# A nanobody against a death-on-curing family toxin

The target was the type II toxin-antitoxin system death-on-curing family toxin from Candidatus Aenigmatarchaeota archaeon.

Target sequence: MTSHLTFENILELNRVLINQFGDGPAEIKDIGTLEFIIDKASMAKDIYREAAILLYEINTKHPFWGGNKRTAFEAAKIFLRSNNIKIKIDYDEALKFINKMASGKITYQKTLEWIKEIVVK

Starting nanobody, numbered sequentially rather than by an antibody scheme: QVQLVESGGGSVQAGGSLRLSCAASGTISNLYEVGWFRQAPGKEREGVAALYPGIGFAYYADSVKGRFTVSLDNAKNTVYLQMNSLKPEDTALYYCAAVDRDQAGLLWDDDFHYWGQGTQVTVSA

This is the structural model for those sequences.
Amino acid sequence: MTSHLTFENILELNRVLINQFGDGPAEIKDIGTLEFIIDKASMAKDIYREAAILLYEINTKHPFWGGNKRTAFEAAKIFLRSNNIKIKIDYDEALKFINKMASGKITYQKTLEWIKEIVVK
Amino acid sequence: QVQLVESGGGSVQAGGSLRLSCAASGTISNLYEVGWFRQAPGKEREGVAALYPGIGFAYYADSVKGRFTVSLDNAKNTVYLQMNSLKPEDTALYYCAAVDRDQAGLLWDDDFHYWGQGTQVTVSA
């Protein structure tokens, strides 16, 4: 049975990450965008695709005024971990990949492949 | 350093309930993750339930879903594991564990950095 992050979970995650790292205001910019992303993710065919949608869509659609990159990564990480999938990657290395994704250099498919690569067997 | 102390273990008949407590020396809501683990004699330690205190997200092993509930009491700085409909196979030493927010980005070894001493739960048929 798959555990899913709720709208409220991700909203609070952004607040916590902004408080920790100071990356702009802890405010949602577009409620509808976040709701759509979560709905789309919940309909994914498997756990890896759900994680990839969370990471990719939050990072590229920017539902928040700040902290979208960190929120996207942490949402995907928490989702995977809550479904017994452990990832192992240096946080700074993860942020480098996510920066390239946010700039438009990484596709959804490459994001999915990357998630599968960082999974601990 | 975070210190974790479990309590609330004991003996109960099948179908009974127990509530375990995990008290932390620091502010528990500032921890990245708090988890409950258990180890039965001759078995590997396994995850039971976990909570991300900062975001209010909890998740459970399939074997305990619908029977166990994890919760946080900020005022008492304590995470609880409510265990209902207990079965003999739930008999184990139960541990509380935590991930510090500052160390959450490094997962080279065990994901949980701090561990309590454990509290025994025994469920008789």
């Amino acid at each position: 049975m798959t555990s899913h992050l709720t709208f409220e979970n991700i909203l609070e995650l952004n607040r916590v990450l902004i408080n920790q790292f100071g990356d702009g205001p802890a405010e949602i910019k577009d409620i509808g965008t976040l709701e759509f992303i979560i709905d789309k993710a919940s309909m994914a065919k498997d756990i890896y695709r759900e994680a990839a949608i969370l990471l990719y869509e939050i990072n590229t659609k920017h539902p928040f005024w700040g902290g979208n990159k960190r929120t996207a990564f942490e949402a995907a990480k928490i989702f995977l971990r809550s479904n017994n999938i452990k990832i192992k990657i240096d946080y700074d290395e993860a942020l480098k990949f996510i920066n390239k994704m946010a700039s438009g250099k990484i596709t959804y498919q490459k994001t999915l492949e990357w998630i599968k690569e960082i999974v601990v067997k | 350093q975070v210190q974790l102390v479990e309590s609330g273990g004991g003996s109960v008949q099948a179908g009974g309930s127990l509530r375990l407590s995990c008290a932390a020396s620091g502010t528990i809501s500032n921890l990245y993750e708090v988890g409950w683990f258990r180890q039965a004699p001759g078995k590997e330690r396994e995850g039971v339930a976990a909570l991300y205190p900062g975001i209010g997200f909890a998740y459970y092993a399939d074997s305990v879903k619908g029977r166990f509930t994890v919760s946080l009491d900020n005022a008492k700085n304590t995470v609880y594991l409510q265990m209902n409909s207990l079965k003999p196979e739930d008999t184990a030493l139960y541990y509380c564990a935590a991930v510090d927010r500052d160390q959450a980005g490094l997962l080279w070894d065990d994901d949980f950095h701090y561990w309590g001493q454990g509290t025994q739960v025994t469920v008789s048929a």

Nothing here was measured; every structure and every effect on binding is a prediction.

## Y to I at position 32, I to E at position 55

In the starting binder, Y32 in CDR1 hydrogen-bonded to target E74. I55 in CDR2 lay against target E12 and L13 and made a backbone hydrogen bond to N9. Predicted affinity after both swaps was greatly reduced.

No reliable pose emerged. A glutamate beside target E12 may have been repelled, but losing the tyrosine's hydrogen bond could have mattered too.

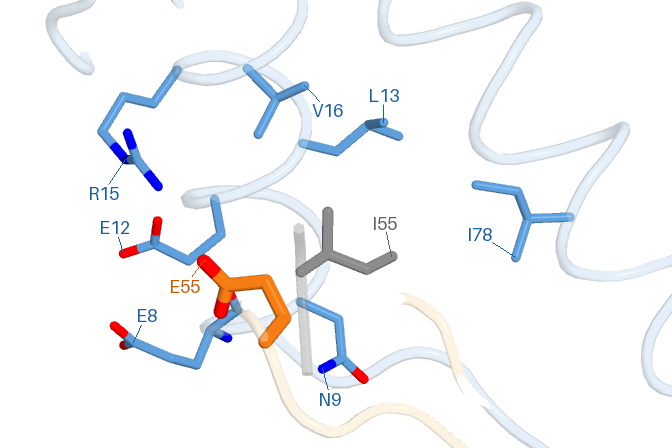
I to E at position 55, overlaid on the earlier pose, with the old side chain gray, the new one orange and target residues including N9, E12 and L13 blue. Only one of the repeated predictions is pictured each time, with dashes for its possible hydrogen bonds; some don't hold up in repeat predictions, and the text doesn't count them.

## Y to P at position 52, V to I at position 99

Y52 in CDR2 rested on target I78 and hydrogen-bonded to R81, which V99 in CDR3 only grazed. When these swaps entered the starting design, modelled binding declined sharply.

The binder could not be placed with confidence. Proline may have distorted CDR2 as well as removing the ring, though neither swap was tested alone.

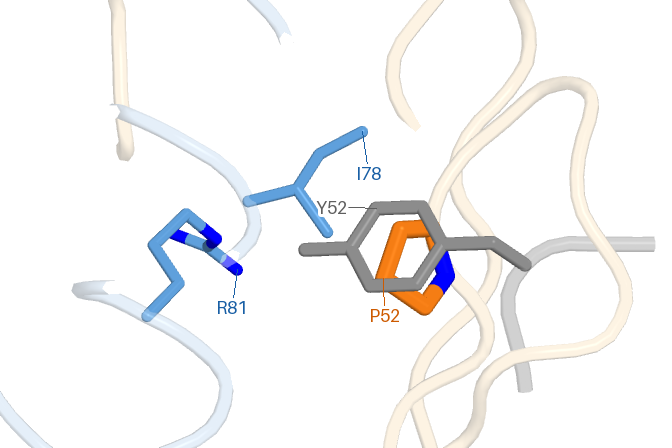
Y to P at position 52, with target I78 and R81.

## I to T at position 55

Here I55, which touched target N9, E12 and L13, changed alone. With this swap, the starting design's binding would probably be severely compromised.

Again there was no trustworthy pose. Both threonine and glutamate are polar, which suggested that the patch around target L13 needed a hydrophobic partner.

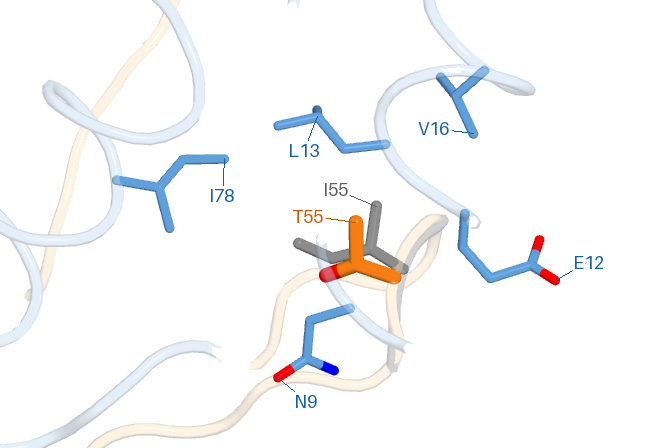
I to T at position 55, overlaid on the earlier pose near target N9, E12 and L13.

## D to A at position 102, A to L at position 104

In CDR3, D102 brushed target Q20, and A104 had no consistent contact. The computed call was that binding went up, making this the best design so far.

L104 settled against target V16, L17, Q20 and E74, while A102 held no contact. Binder G105 and L106 gained backbone hydrogen bonds to target E74 and K77 respectively, L107 reached target F73, and R101 left target Q20. Leucine plausibly anchored the loop on a partly hydrophobic helical surface, although removing the aspartate may have contributed.

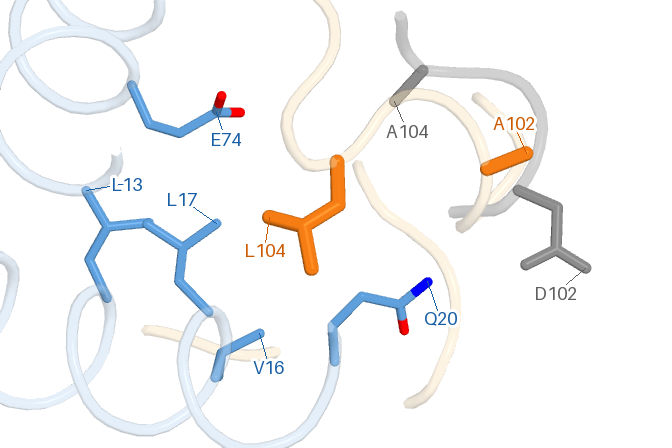
A to L at position 104 and D to A at position 102, with the old binder overlaid on the new pose near target V16, L17, Q20 and E74.

## L to G at position 106

Binder L106 made a backbone hydrogen bond to target K77. Predicted affinity after the swap to glycine improved, and the swap was kept.

G106 made the same bond, so the contacts did not explain the gain. Perhaps glycine let the loop turn with less strain.

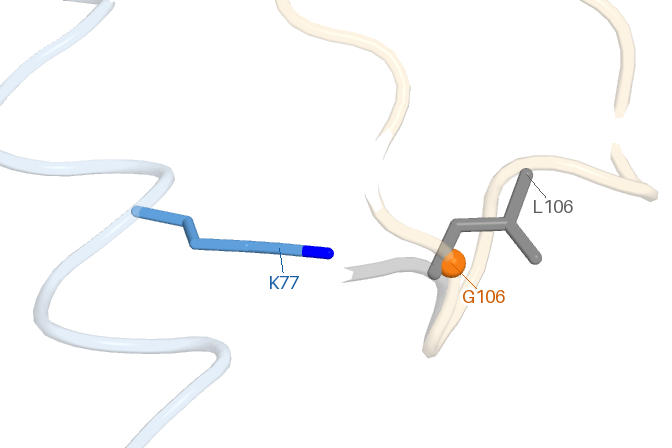
L to G at position 106, with target K77.

## D to E at position 109, D to N at position 110

In CDR3, D109 made a backbone hydrogen bond to target R81, and D110 leaned on target K86 in a salt bridge. When both swaps entered the best design so far, modelled binding improved, and both were carried forward.

E109 kept its bond. N110 stayed against target K86 but traded the salt bridge for a backbone hydrogen bond to R81 and a hydrogen bond to the main chain of I87. Binder G105 gained a bond to target Y91, and W108 met target K77 and I87. An amide can donate hydrogen bonds where a carboxylate cannot, which may have suited this target loop.

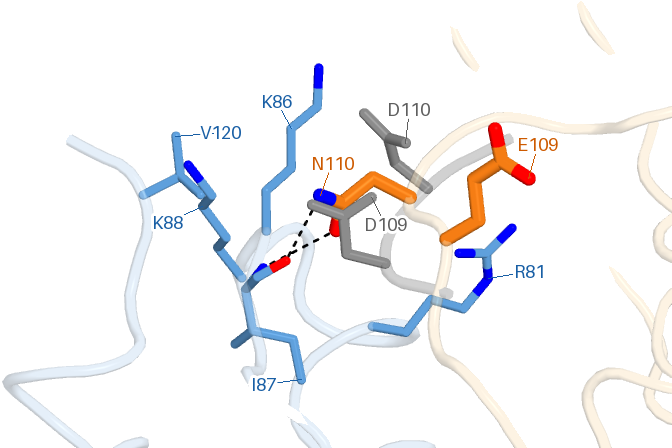
D to N at position 110 and D to E at position 109, near target R81, K86 and I87.

## G to Y at position 106, F to S at position 112

By now binder G106 only skimmed target K77 and Y91, and F112 scarcely reached target R81. With these swaps, binding would probably be badly compromised, and neither was kept.

Neither new residue engaged the target. The pose shifted, and binder L104 came off target V16. Bulk at position 106 may have obstructed the turn, consistent with glycine outperforming leucine, or F112 may have supported the loop internally.

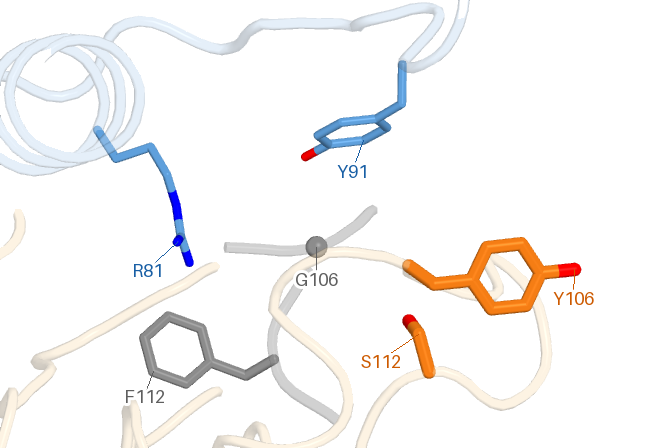
G to Y at position 106 and F to S at position 112, with target R81 and Y91.

## N to D at position 110

This variant restored aspartate where binder N110 contacted target R81, K86 and I87. The prediction was that binding went down, so asparagine stayed.

D110 retained the contacts with target R81 and K86, but lost the bond to the I87 backbone and did not recover its salt bridge. This isolated asparagine's value and pointed to its hydrogen-bond donor as the likely cause.

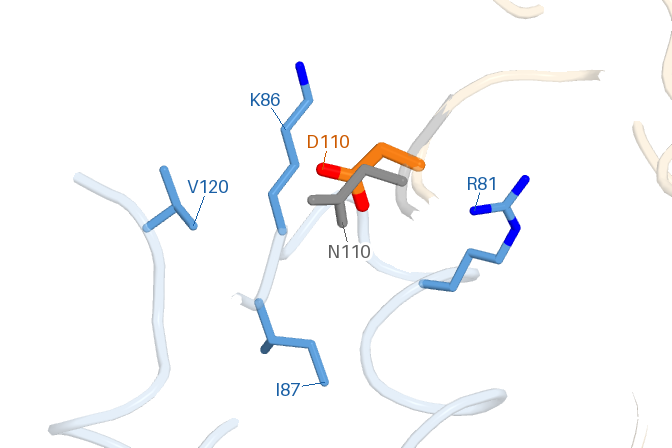
N to D at position 110, near target R81, K86 and I87.

## E to A at position 33

E33 in CDR1 lay along target R81 and formed a salt bridge with it. Computed affinity after the swap was reduced, and glutamate was retained.

A33 had no lasting contact. New interactions elsewhere, including binder F37 against target R81, apparently could not offset the missing charge pair and other losses, such as binder L104 leaving target V16.

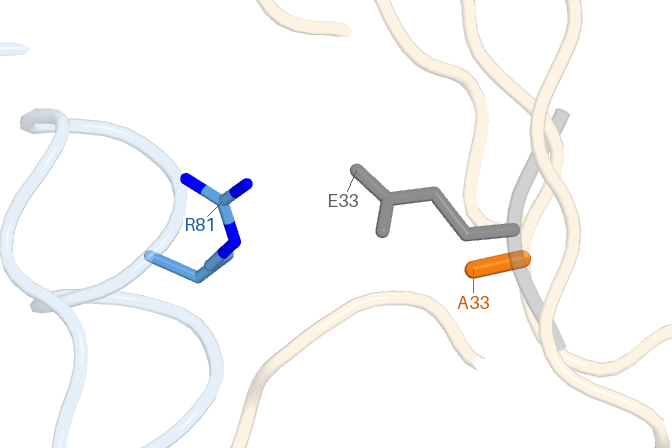
E to A at position 33, with target R81.

## E to R at position 33, Y to I at position 59

Binder E33 paired with target R81, while Y59 in CDR2 rested on target S82. When these swaps were introduced, predicted binding declined steeply, and the best design so far stood.

I59 touched target R81 and S82, but R33 put a positive charge beside that same arginine. The pose moved, and binder I55 lost its bond to target N9. Repulsion seemed the likeliest cause, though the swaps were not separated.

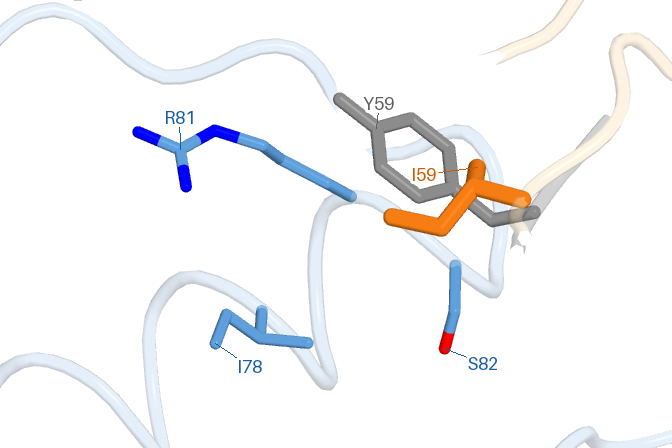
Y to I at position 59, with the old binder overlaid on the new pose near target I78, R81 and S82.

## Y to S at position 59, Q to N at position 103

Binder Y59 sat on target S82, and Q103 in CDR3 lightly touched target E74 and R81. With both swaps, binding would probably be compromised, so they were dropped.

S59 stayed on target S82 and hydrogen-bonded to its backbone, and N103 made a backbone bond to target K77. However, binder L104 lost target Q20, and G105 lost target Y91. The new bonds may not have repaid that disturbance of CDR3.

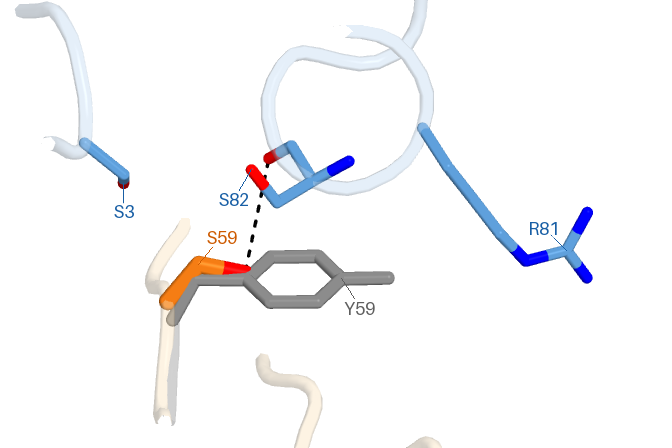
Y to S at position 59, with target S3, R81 and S82.

## Q to A at position 103, G to Q at position 105

Binder Q103 had only glancing contact with target E74 and R81, whereas G105 made backbone hydrogen bonds to target E74 and Y91. The computed call was that binding went far down, and neither swap survived.

A103 made no stable contact. Q105 reached target F21 but lost both bonds, and binder L104 slipped off target V16. A side chain at position 105 probably kept the backbone from seating closely.

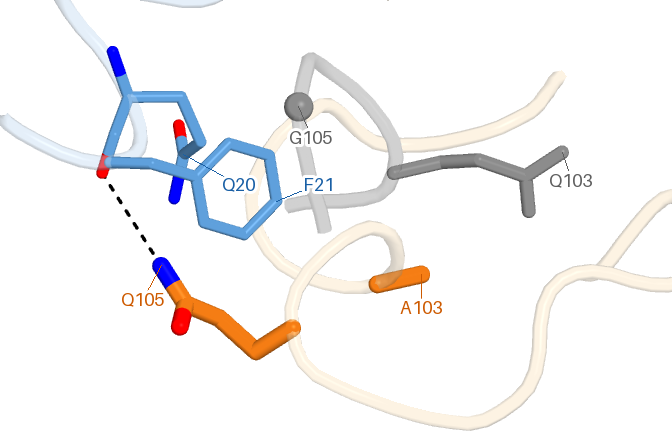
G to Q at position 105 and Q to A at position 103, with the old binder overlaid on the new pose near target Q20 and F21.

## G to F at position 105, N to M at position 110

Binder G105 bonded to target E74 and Y91, and N110 engaged target R81, K86 and I87. Expected affinity after these swaps was much reduced, and they were discarded.

F105 nestled among target F21, R70, F73 and Y91, keeping the bond to E74 but not to Y91. M110 merely lay against target R81. The added hydrophobic contact apparently could not replace the hydrogen bonds lost at both positions.

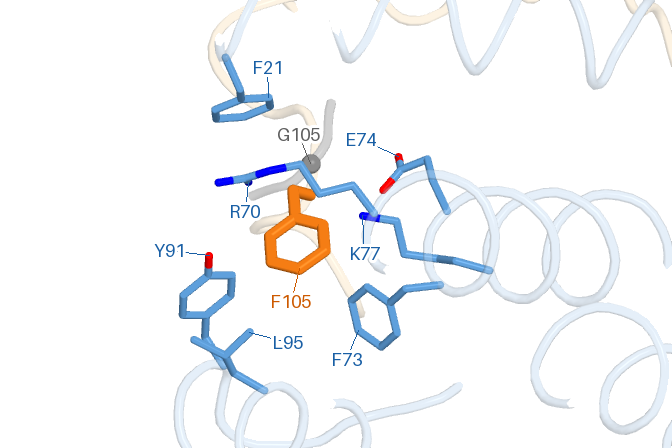
G to F at position 105, near target F21, R70, F73, E74 and Y91.

## E to D at position 33, L to W at position 104

Binder E33 paired with target R81, and L104 covered target V16, L17, Q20 and E74. When the swaps entered the best design so far, modelled binding fell sharply, and neither was kept.

D33 preserved the salt bridge without the packing, and W104 retained only target E74. Tryptophan was probably too large for leucine's site, though the shorter acid may also have hurt.

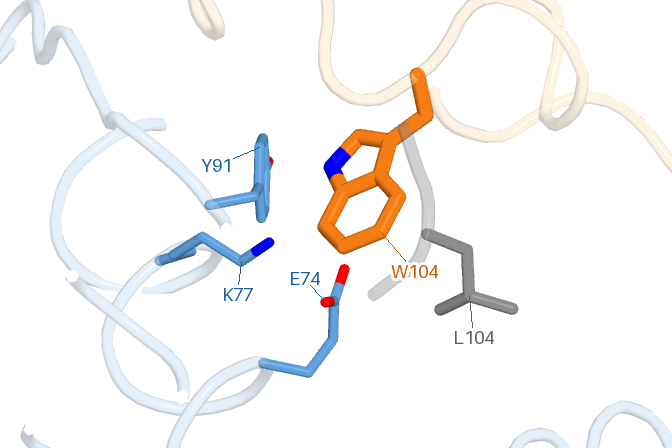
L to W at position 104, with the old binder overlaid on the new pose near target E74, K77 and Y91.

## Y to R at position 59, G to A at position 106

Binder Y59 rested on target S82, and G106 grazed target K77 and Y91. With these swaps, binding would probably be weakened, so the variant was set aside.

R59 still touched target S82 and hydrogen-bonded to the R81 backbone, but brought like charges together. A106 made a backbone bond to target K77, while binder W108 lost target K77 and R81. Either repulsion or a reshaped CDR3 could have been responsible.

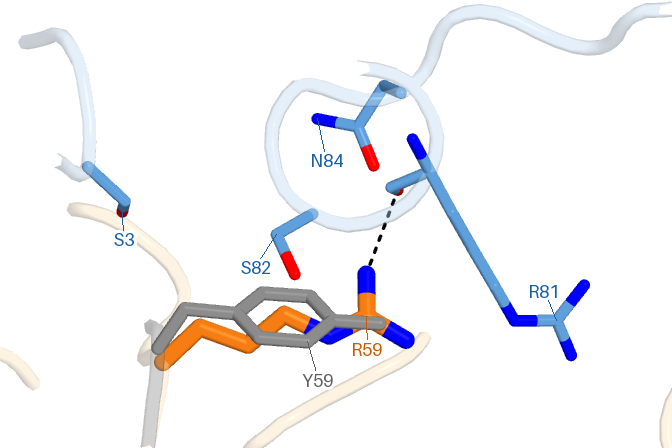
Y to R at position 59, near target R81, S82 and N84.

## The best design and what the target wants

The overall best design carried D to A at position 102, A to L at position 104, L to G at position 106, D to E at position 109 and D to N at position 110. It was predicted to bind far better than the start, with a confidently modelled interface.

Final sequence: QVQLVESGGGSVQAGGSLRLSCAASGTISNLYEVGWFRQAPGKEREGVAALYPGIGFAYYADSVKGRFTVSLDNAKNTVYLQMNSLKPEDTALYYCAAVDRAQLGGLWENDFHYWGQGTQVTVSA

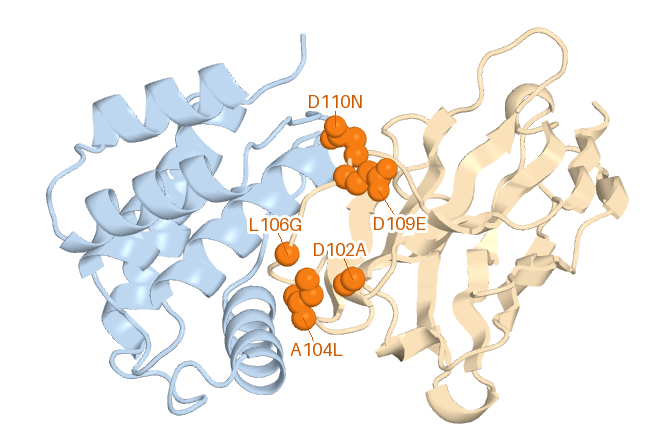
The final complex, with the target pale blue, the binder pale orange and the changed side chains as orange spheres.

The predictions favored hydrophobic side chains on the target's helices: binder I55 on target L13, Y52 and F57 on target I78, and L104 on target V16 and L17. They also favored binder E33 opposite target R81, glycines at positions 105 and 106, and an amide at position 110 to reach the target's I87 backbone. Binder Y32 held target E74, and W108, never varied, spanned target K77, R81, I87 and I89.

They disfavored polar residues at binder position 55 and loss of the acid at position 33. On the less certain evidence of paired swaps, they also argued against positive charge near target R81, replacing binder Y52 or Y59, and extra bulk at positions 104 to 106.